# Side-chain replacements in a minibinder against FraH

Target, the protein FraH from Cyanophyceae (possibly a single domain of it): MEMPQGLEIIHIGKPNEQIPPDLDVSGLPDADVVSRIHADIRNEAGIFYIEDVGSSNGTYINYNALSPGNRHRLRPGDRISLGKGDLVTFIFQLS

Starting design, an 89-residue minibinder: MSEKLLTPEEVAKLSMEELIEYGERLAERLKREFPGERPVSFFHEDSNGRRAIYIFLFKPGSKRPRAVYFDPIKGIIDEESYLRYLLSQ

In silico complex, binder last:
């Protein structure tokens, strides 16, 4: 089958025994607000989506809470905050 | 290396706008070095004003990325470490 694209994924979180993170925030000073299995970013046919996969403190896109289990289409320049208080924040870009 | 890379100390002084501009130049270099791979970049900002850049590449057909940058103790890897990491993937 040549129709399915490779399902590229970036796992976001901290080291754990289930799903090793690609974006590992454990070295950051505020990592305590981030869950070990926090969020996933998936590339589906050139479109990137982010999903909160069960975080304790939530995921925020451009200051708006992302409902757990819902996917948000990421655009270049989107602000992603992991957990409360804007303590662990990233700007997403595609080149 | 014809393009000048910033030291961790220099990166730490950048505004978020300047950090993103710098990271985009790094990503353009990666696109020239690895044609067909589209860099995915994350620009880190914390409440203490620390700045960091994370850049990931996916080989065509691969499900998981390889990190071409990661957050060192002080946030940004120097030029030599960054390029060495890129070439070791």
């Amino acid at each position: 089958m040549e129709m399915p694209q490779g399902l590229e994924i970036i796992h976001i979180g901290k080291p754990n025994e289930q799903i090793p993170p690609d974006l590992d925030v454990s070295g950051l000073p505020d990592a305590d607000v981030v869950s070990r299995i926090h969020a996933d970013i998936r590339n589906e046919a050139g479109i990137f989506y982010i999903e909160d996969v069960g975080s304790s403190n939530g995921t925020y896109i451009n200051y708006n809470a992302l409902s757990p289990g819902n996917r948000h289409r990421l655009r270049p320049g989107d602000r992603i905050s992991l957990g409360k208080g804007d303590l662990v924040t990233f700007i997403f870009q595609l080149s | 290396m014809s393009e000048k890379l910033l030291t961790p100390e220099e990166v730490a002084k950048l505004s978020m706008e300047e950090l993103i501009e710098y990271g985009e130049r790094l990503a353009e270099r990666l696109k020239r070095e690895f044609p067909g791979e589209r860099p995915v970049s994350f620009f880190h900002e914390d409440s203490n004003g620390r700045r960091a850049i994370y850049i990931f590449l996916f080989k065509p057909g691969s499900k998981r990325p390889r990190a071409v940058y990661f957050d060192p103790i002080k946030g940004i890897i120097d030029e030599e470490s960054y390029l060495r990491y890129l070439l070791s993937q």

The site centred on a hydrophobic surface formed by target Ile10, Leu23, Ile41, Phe48, Phe90 and Phe92, bordered by acidic target residues including Glu8, Asp22 and Asp30. The binder's first strand paired with the target's C-terminal strand through backbone hydrogen bonds, while its second strand and the following loop lay against target residues 8 to 11 and 20 to 23.

All structures and outcomes here came from model predictions, and none from experiment. Each round was compared with the reference, the best design up to that point, and its replacements were carried forward only if it came out ahead.

## The paired strands and the hydrophobic surface

Round 1 changed alanine 27 to proline and lysine 63 to leucine, and came out far behind in the prediction. Leu63 kept the loop's backbone hydrogen bond with target Ile9 and added contact with target Gly6 and Leu7. Pro27 settled against target Ser95, which lost its contacts with binder Lys31 and Arg38 and its hydrogen bond with binder Pro39. Proline may have strained the second helix, though neither replacement was tested alone.

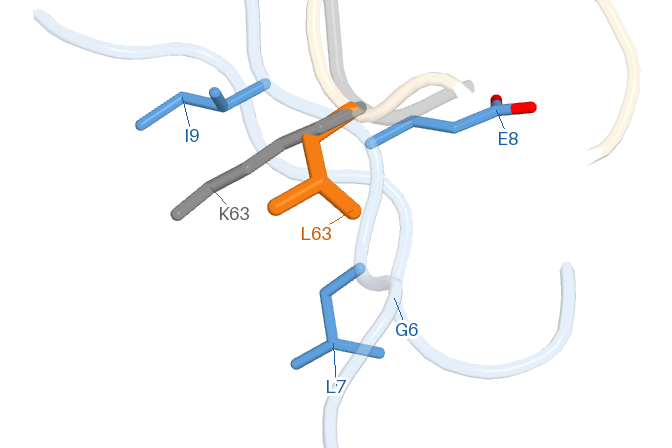
Lysine 63 to leucine beside target Gly6 to Ile9, with the old side chain in gray, the new one in orange and target residues in blue. Dashes in these pictures mark polar contacts in a single prediction; only those that persist from model to model count as bonds in the text.

In round 2, phenylalanine 42 to serine, phenylalanine 58 to asparagine and arginine 64 to lysine were predicted to diminish binding sharply. In the reference, Phe42 reached from the first strand to target Ile10, Leu23, Ile41, Phe90 and Phe92, Phe58 covered target Glu8 to Ile10, and Arg64 formed a salt bridge with target Asp22. The variant could not be placed reliably, plausibly because small polar groups could not fill the space left by the rings.

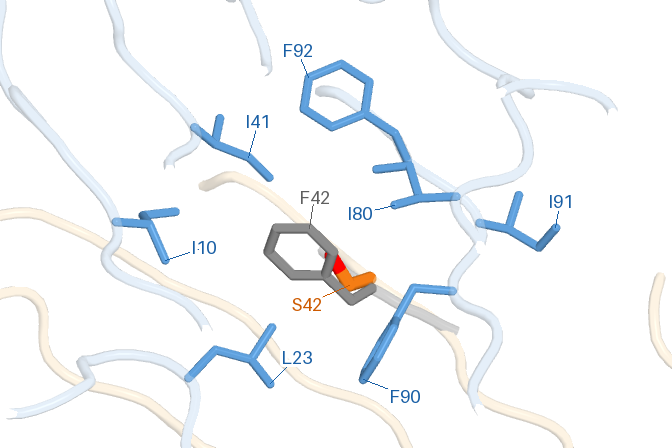
Phenylalanine 42 to serine among target Ile10, Leu23, Ile41, Phe90 and Phe92.

Round 3 combined phenylalanine 42 to lysine, tyrosine 54 to arginine and phenylalanine 56 to methionine, and was expected to give a much weaker binder. The original aromatic residues had all touched target Leu23, and no dependable binding arrangement emerged without them. The cost of burying positive charges on a nonpolar surface was a likely cause.

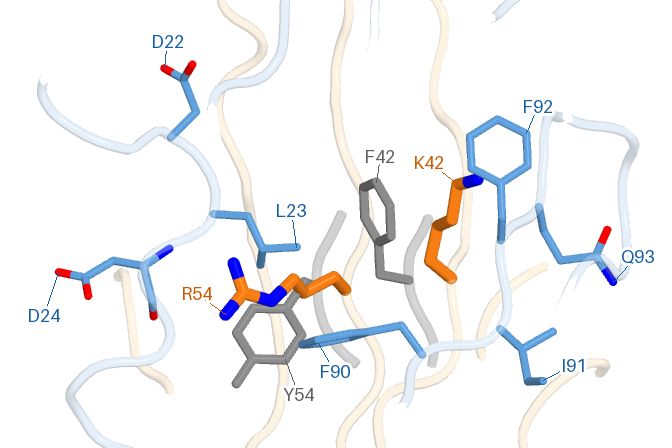
Phenylalanine 42 to lysine and tyrosine 54 to arginine near target Leu23, Phe90 and Phe92, with the variant laid onto the earlier design's pose.

Alanine 27 to valine, valine 40 to isoleucine and serine 47 to aspartate put round 4 far behind in the prediction. Val27, like alanine, only grazed target Ser95. Ile40 stayed against target Phe48, Phe92 and Leu94 but lost target Ile10, and neighbouring Pro39 came away from target Ser95. Asp47 made no lasting contact where serine had brushed target Asp30. Either a poorer fit in the strand or charge repulsion at the loop could have contributed.

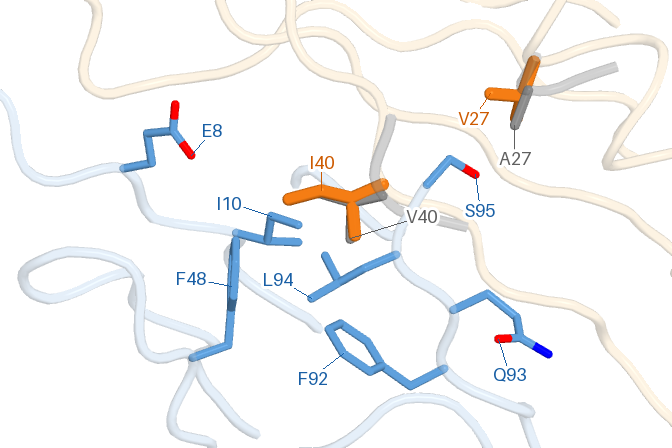
Valine 40 to isoleucine and alanine 27 to valine, with target Ile10, Phe48, Phe92, Leu94 and Ser95.

## The loops and the acidic rim

Round 5 introduced histidine 44 to valine, aspartate 46 to arginine and serine 47 to tyrosine, a set expected to hurt badly. His44, in the first strand, had hydrogen-bonded to the backbone of target Thr89 and touched target Leu28, Val88 and Phe90. Val44 retained only the last of these, while Tyr47 met target Leu28 and Arg46 skimmed target Leu87. Valine's side chain cannot form hydrogen bonds, which may explain part of the loss.

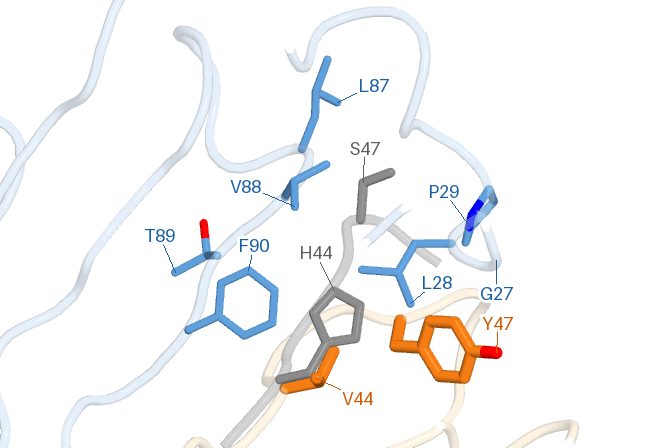
Histidine 44 to valine and serine 47 to tyrosine near target Leu28, Val88, Thr89 and Phe90.

With serine 47 to glycine, tyrosine 54 to arginine and proline 65 to glutamate, round 6 was predicted to diminish binding greatly. Arg54 gained a hydrogen bond to the backbone of target Asp24 but gave up tyrosine's contact with target Phe90. Glu65 lost proline's packing against target Asp22, Gly47 remained peripheral, and His44 lost its bond to target Thr89. The new polar contact apparently could not repay those losses.

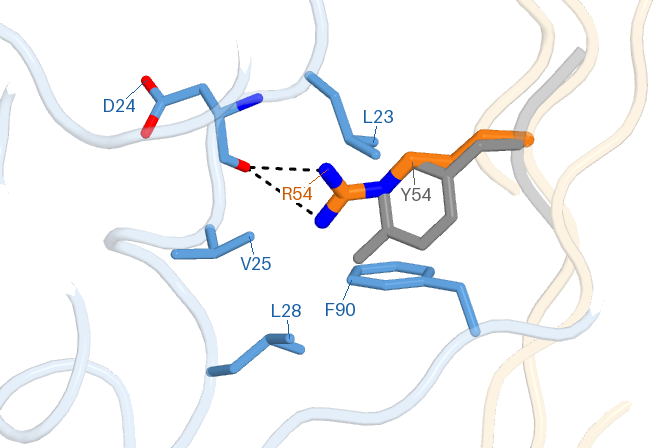
Tyrosine 54 to arginine beside target Leu23, Asp24 and Phe90.

Round 7, lysine 31 to serine with arginine 64 to histidine, came out behind in the prediction. Ser31 no longer reached target Ser95 from the helix, and Pro39 lost its backbone bond there. His64 still hydrogen-bonded to target Asp22, but lacked arginine's salt bridge and its bond to the backbone of target Pro20. A long, charged side chain probably suited this acidic spot better.

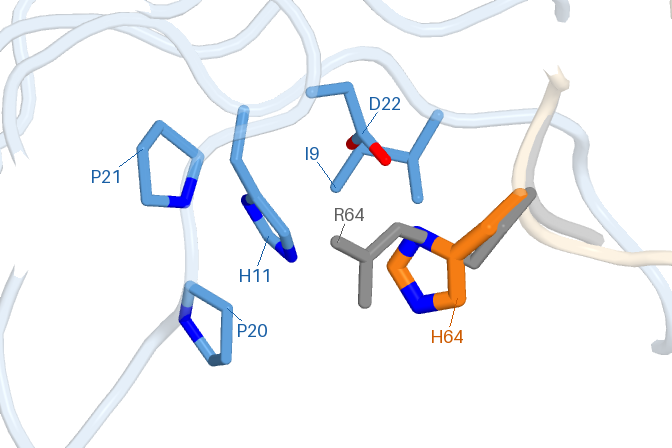
Arginine 64 to histidine with target Ile9, His11, Pro20 and Asp22.

Proline 39 to lysine and serine 47 to glutamate, in round 8, were expected to make a weaker binder. Lys39 preserved the backbone bond with target Ser95 but not proline's packing. Glu47 brought a negative charge close to target Asp30, a plausible penalty. Salt bridges appeared from Arg38 to target Glu8 and from Lys74 to target Asp24 without rescuing the design.

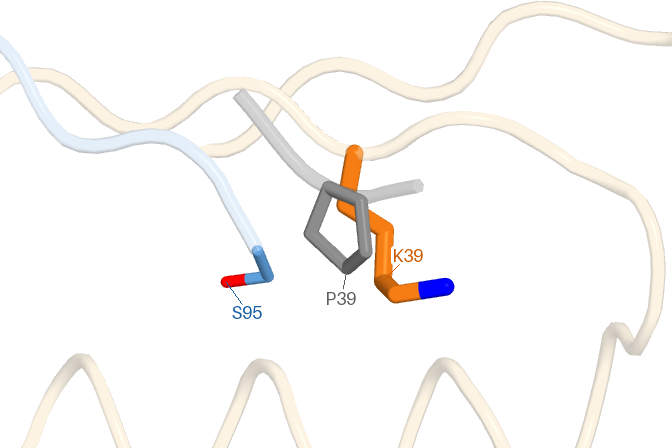
Proline 39 to lysine next to target Ser95.

Round 9 changed lysine 31 to histidine, glutamate 45 to lysine and phenylalanine 58 to arginine, and fell far behind in the prediction. His31 lost target Ser95, and Lys45 remained marginal. Arg58 abandoned target Glu8 to Ile10 for target Gly6, while Lys63 let go of target Ile9 and Arg64 of target His11. This suggested that the Phe58 ring helped seat the adjoining loop.

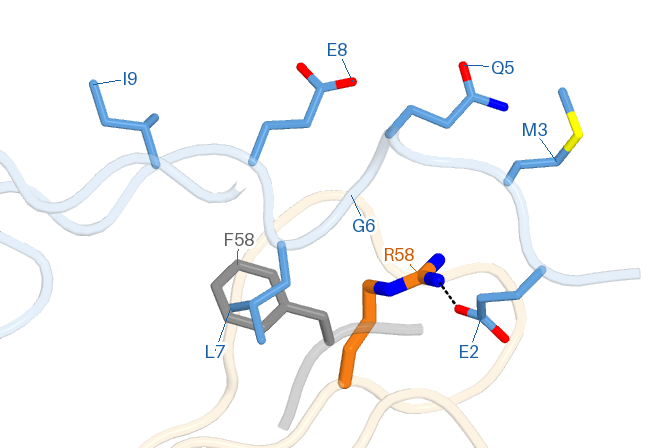
Phenylalanine 58 to arginine near target Gly6, Leu7, Glu8 and Ile9.

## Along the binder's first strand

In round 10, phenylalanine 42 to lysine, glutamate 45 to aspartate and phenylalanine 56 to isoleucine were expected to hurt severely. No trustworthy complex was obtained. Glu45 had hardly engaged the target, so the likelier causes were the charge placed at the hydrophobic centre and the removal of the ring beside target Asp22 and Leu23.

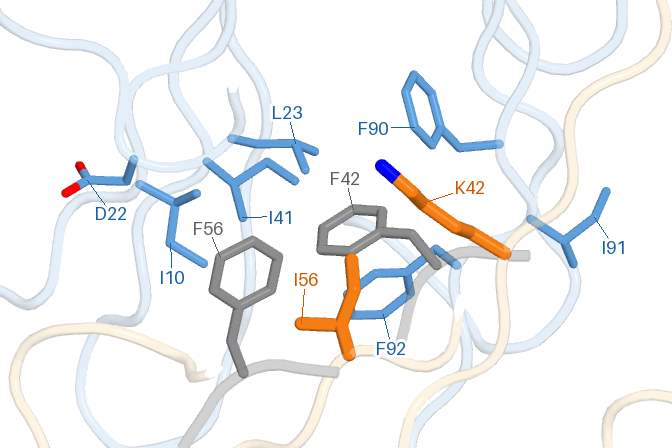
Phenylalanine 42 to lysine and phenylalanine 56 to isoleucine, with target Ile10, Asp22, Leu23, Phe90 and Phe92.

Round 11 brought phenylalanine 42 to isoleucine, arginine 50 to phenylalanine and proline 65 to phenylalanine, and a much weaker binder was predicted. Ile42 touched target Leu23 and Phe90 but no longer reached target Ile10, Ile41 or Phe92, and Tyr54 slipped off target Phe90. Phe50 picked up target Leu28, and Phe65 stayed on target Asp22. Hydrophobicity alone seemed insufficient at position 42, where reach and shape probably mattered too.

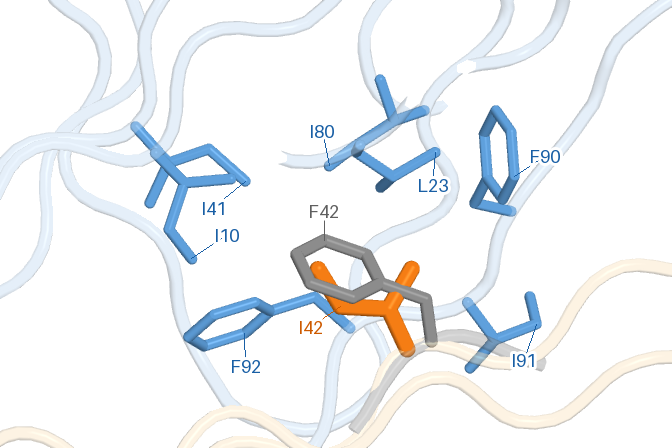
Phenylalanine 42 to isoleucine facing target Ile10, Leu23, Ile41, Phe90 and Phe92.

Methionine 16 to leucine, histidine 44 to asparagine and alanine 67 to serine left round 12 about level in the prediction, so the starting design remained the reference. Asn44 lost target Leu28 and Val88 but, unlike valine earlier, kept the hydrogen bond to target Thr89. Leu16 made no lasting contact, Ser67 grazed target Asp22, and Ser47 gained a backbone bond with target Asp86. Hydrogen bonding may have mattered more than bulk at position 44, although the new contacts could have masked a cost.

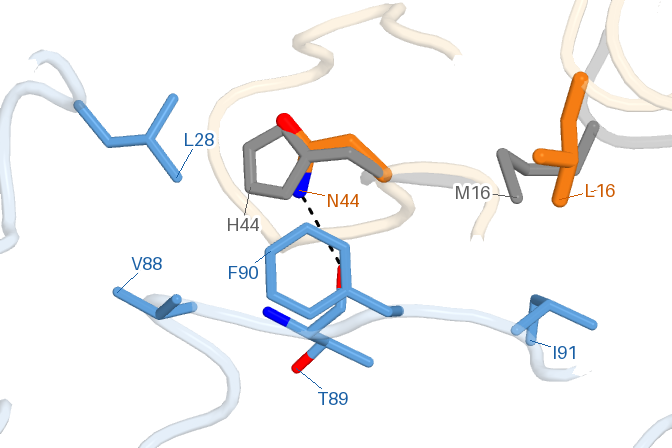
Histidine 44 to asparagine and methionine 16 to leucine near target Leu28 and Val88 to Ile91.

Round 13 paired valine 40 to tyrosine with proline 65 to leucine and was predicted to diminish binding substantially. Tyr40 kept all of valine's partners and added a hydrogen bond to target Glu8. However, Phe58 lost target Ile9 and Ile10, and Leu65 left target Asp22. The larger ring may have crowded Phe58, gaining contacts at a neighbour's expense.

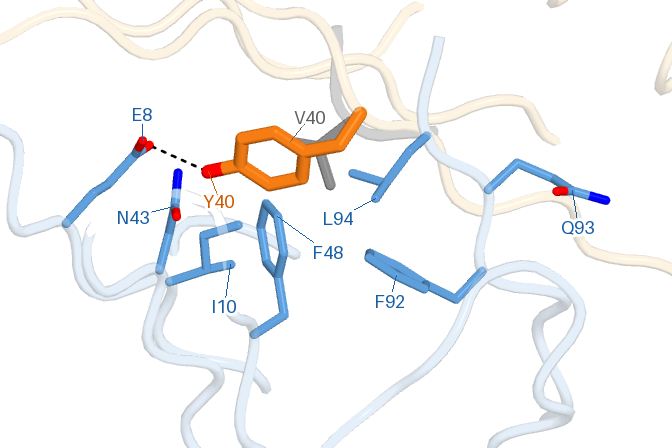
Valine 40 to tyrosine among target Glu8, Ile10, Phe48, Phe92 and Leu94.

## Around the target loop from Asp22 to Asp30

Round 14 changed phenylalanine 43 to leucine, serine 47 to lysine and tyrosine 54 to phenylalanine, and came out ahead in the prediction, becoming the reference. Leu43 preserved the backbone pairing with target Ile91 and the packing against target Ile91 and Gln93. Lys47 formed a salt bridge with target Asp30, and Phe54 added target Leu28 to its contacts with target Leu23 and Phe90. Complementary charge and a fully nonpolar ring were both plausible benefits, but their shares could not be separated. Pro39 lost its backbone bond with target Ser95 here too, suggesting that this bond was dispensable.

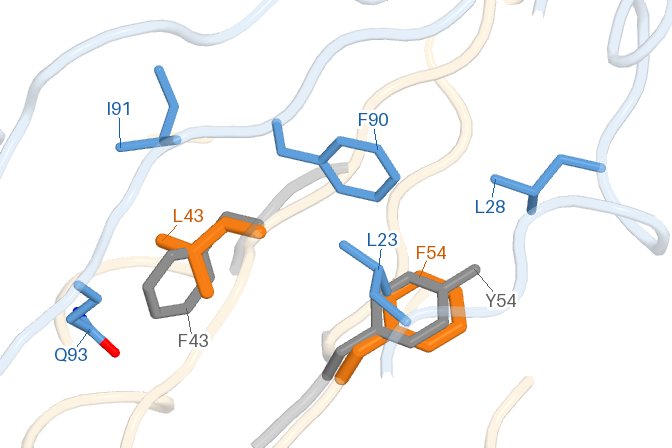
Phenylalanine 43 to leucine and tyrosine 54 to phenylalanine, with target Leu23, Leu28, Phe90, Ile91 and Gln93.

In round 15, glutamate 24 to aspartate and isoleucine 73 to tyrosine were expected to hurt. Tyr73 lay across target Gly27, Leu28 and Pro29 from a loop position that had made no stable contact. In the helix, Asp24 lost a faint touch on target Gln93, and Ile20 lost its backbone hydrogen bond to that residue. The contacts did not clearly explain the decline.

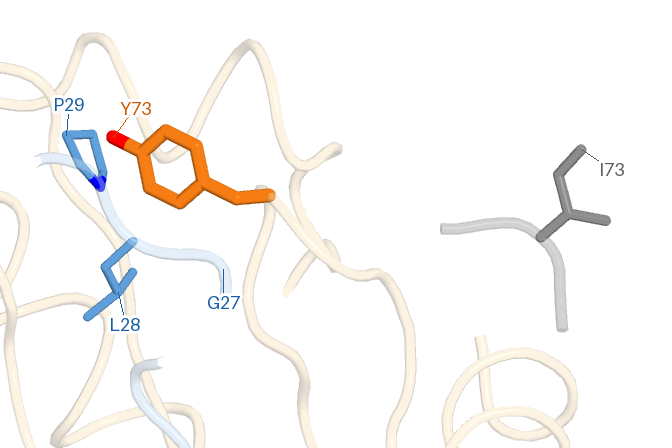
Isoleucine 73 to tyrosine beside target Gly27, Leu28 and Pro29, with the old binder laid onto the new pose.

Isoleucine 20 to proline, phenylalanine 42 to leucine and lysine 47 to tyrosine gave round 16 a predicted weaker binder. Binder Pro20 kept the backbone bond to target Gln93. Leu42 held target Ile41, Phe90 and Phe92 but missed target Ile10 and Leu23, while Tyr47 traded the salt bridge for packing against target Asp30 and Leu87. An incompletely filled centre and the missing charge pair were both reasonable explanations.

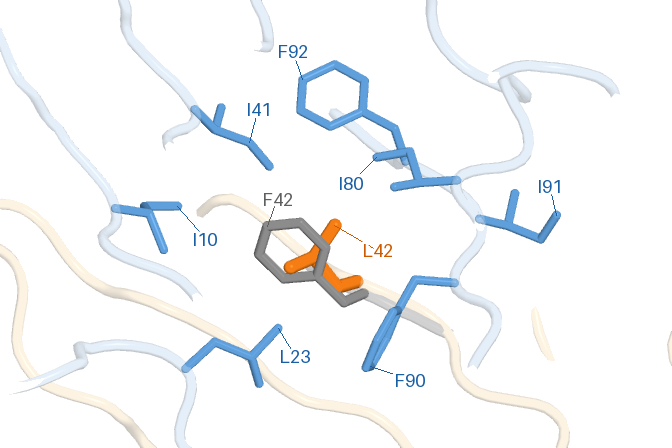
Phenylalanine 42 to leucine amid target Ile10, Leu23, Ile41, Phe90 and Phe92.

Round 17, phenylalanine 56 to histidine with alanine 67 to serine, was predicted to boost binding and became the reference. His56 kept target Asp22 and Leu23 and added target Ile10. From the third strand, Ser67 hydrogen-bonded to the backbone of target Asp22, and Tyr69 gained bonds to the backbones of target Asp22 and Asp24. A smaller, more polar ring may have let that strand approach the target loop. Ser67 had made no such bond in round 12, so its effect seemed to depend on its surroundings.

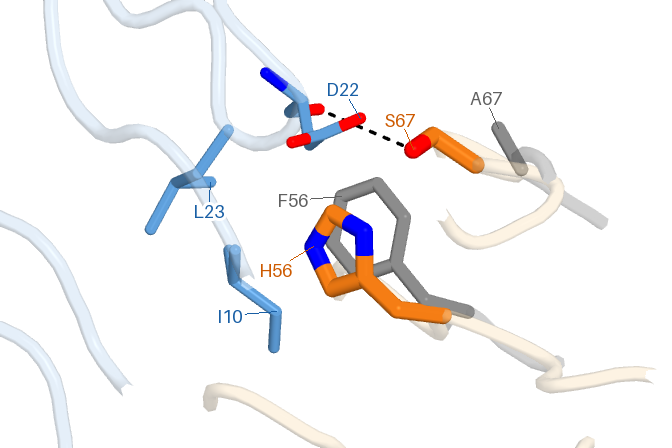
Phenylalanine 56 to histidine and alanine 67 to serine near target Ile10, Asp22 and Leu23.

Round 18 combined isoleucine 20 to glutamate, isoleucine 73 to tyrosine and isoleucine 76 to aspartate, and came out behind in the prediction. Glu20 exchanged packing against target Gln93 for a backbone hydrogen bond, and Asp76 stayed off the target. Tyr73 again covered target Gly27 to Pro29, but Tyr69 lost its bond to target Asp22, Phe58 lost target Ile9, and Pro39 lost target Ser95. The added peripheral contact may have come at the cost of fit elsewhere.

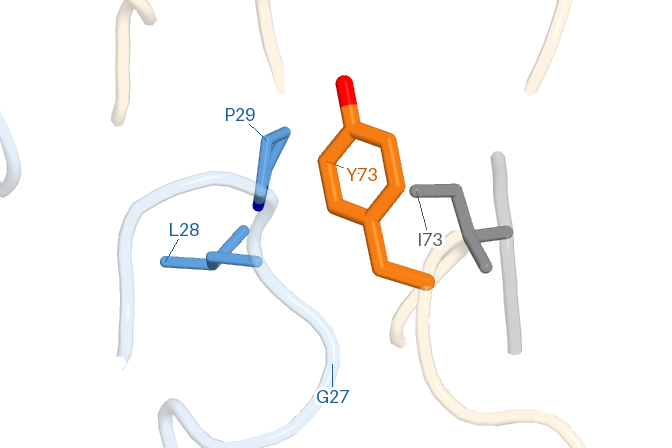
Isoleucine 73 to tyrosine against target Gly27, Leu28 and Pro29.

## The whole interface

The best design overall came from round 17: MSEKLLTPEEVAKLSMEELIEYGERLAERLKREFPGERPVSFLHEDKNGRRAIFIHLFKPGSKRPRSVYFDPIKGIIDEESYLRYLLSQ

It carried Leu43, Lys47 and Phe54 from round 14, plus His56 and Ser67. It came out far ahead of the starting design in the prediction, with a confidently modelled interface.

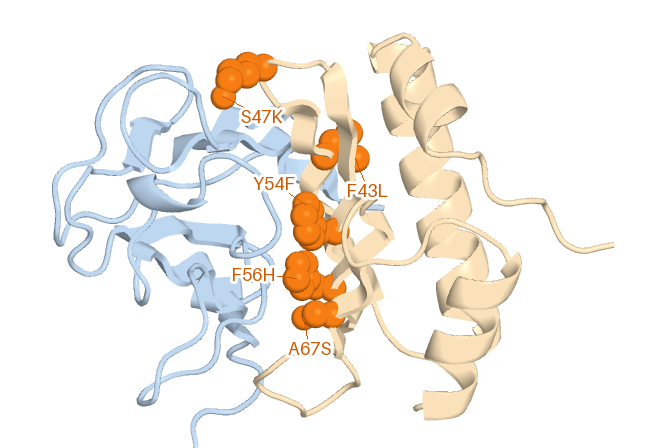
The final complex, with the target in pale blue, the binder in pale orange and side chains that differ from the start as orange spheres.

The predictions favored a binder strand paired through positions 41 and 43 with target Gln93 and Ile91, presenting a compact valine at 40 and phenylalanine at 42 to the hydrophobic centre. At 44, they accepted histidine or asparagine, each able to hydrogen-bond to the backbone of target Thr89. On the second strand they favored rings: phenylalanine at 54 and 58, and histidine at 56. Around the rim, the preferred design set Lys47 against target Asp30 and Arg64 against target Asp22, while Ser67 and Tyr69 bonded to the target loop's backbone.

Since replacements always came in groups, these preferences remained inferences. The predictions disfavored designs with a smaller or charged residue at 42, a larger one at 40, arginine at 54 or 58, an acid at 47, proline within the second helix, or tyrosine at 73. Every design that replaced Pro65 also fell far behind, and extra contacts at the edge did not make up for a disturbed hydrophobic centre.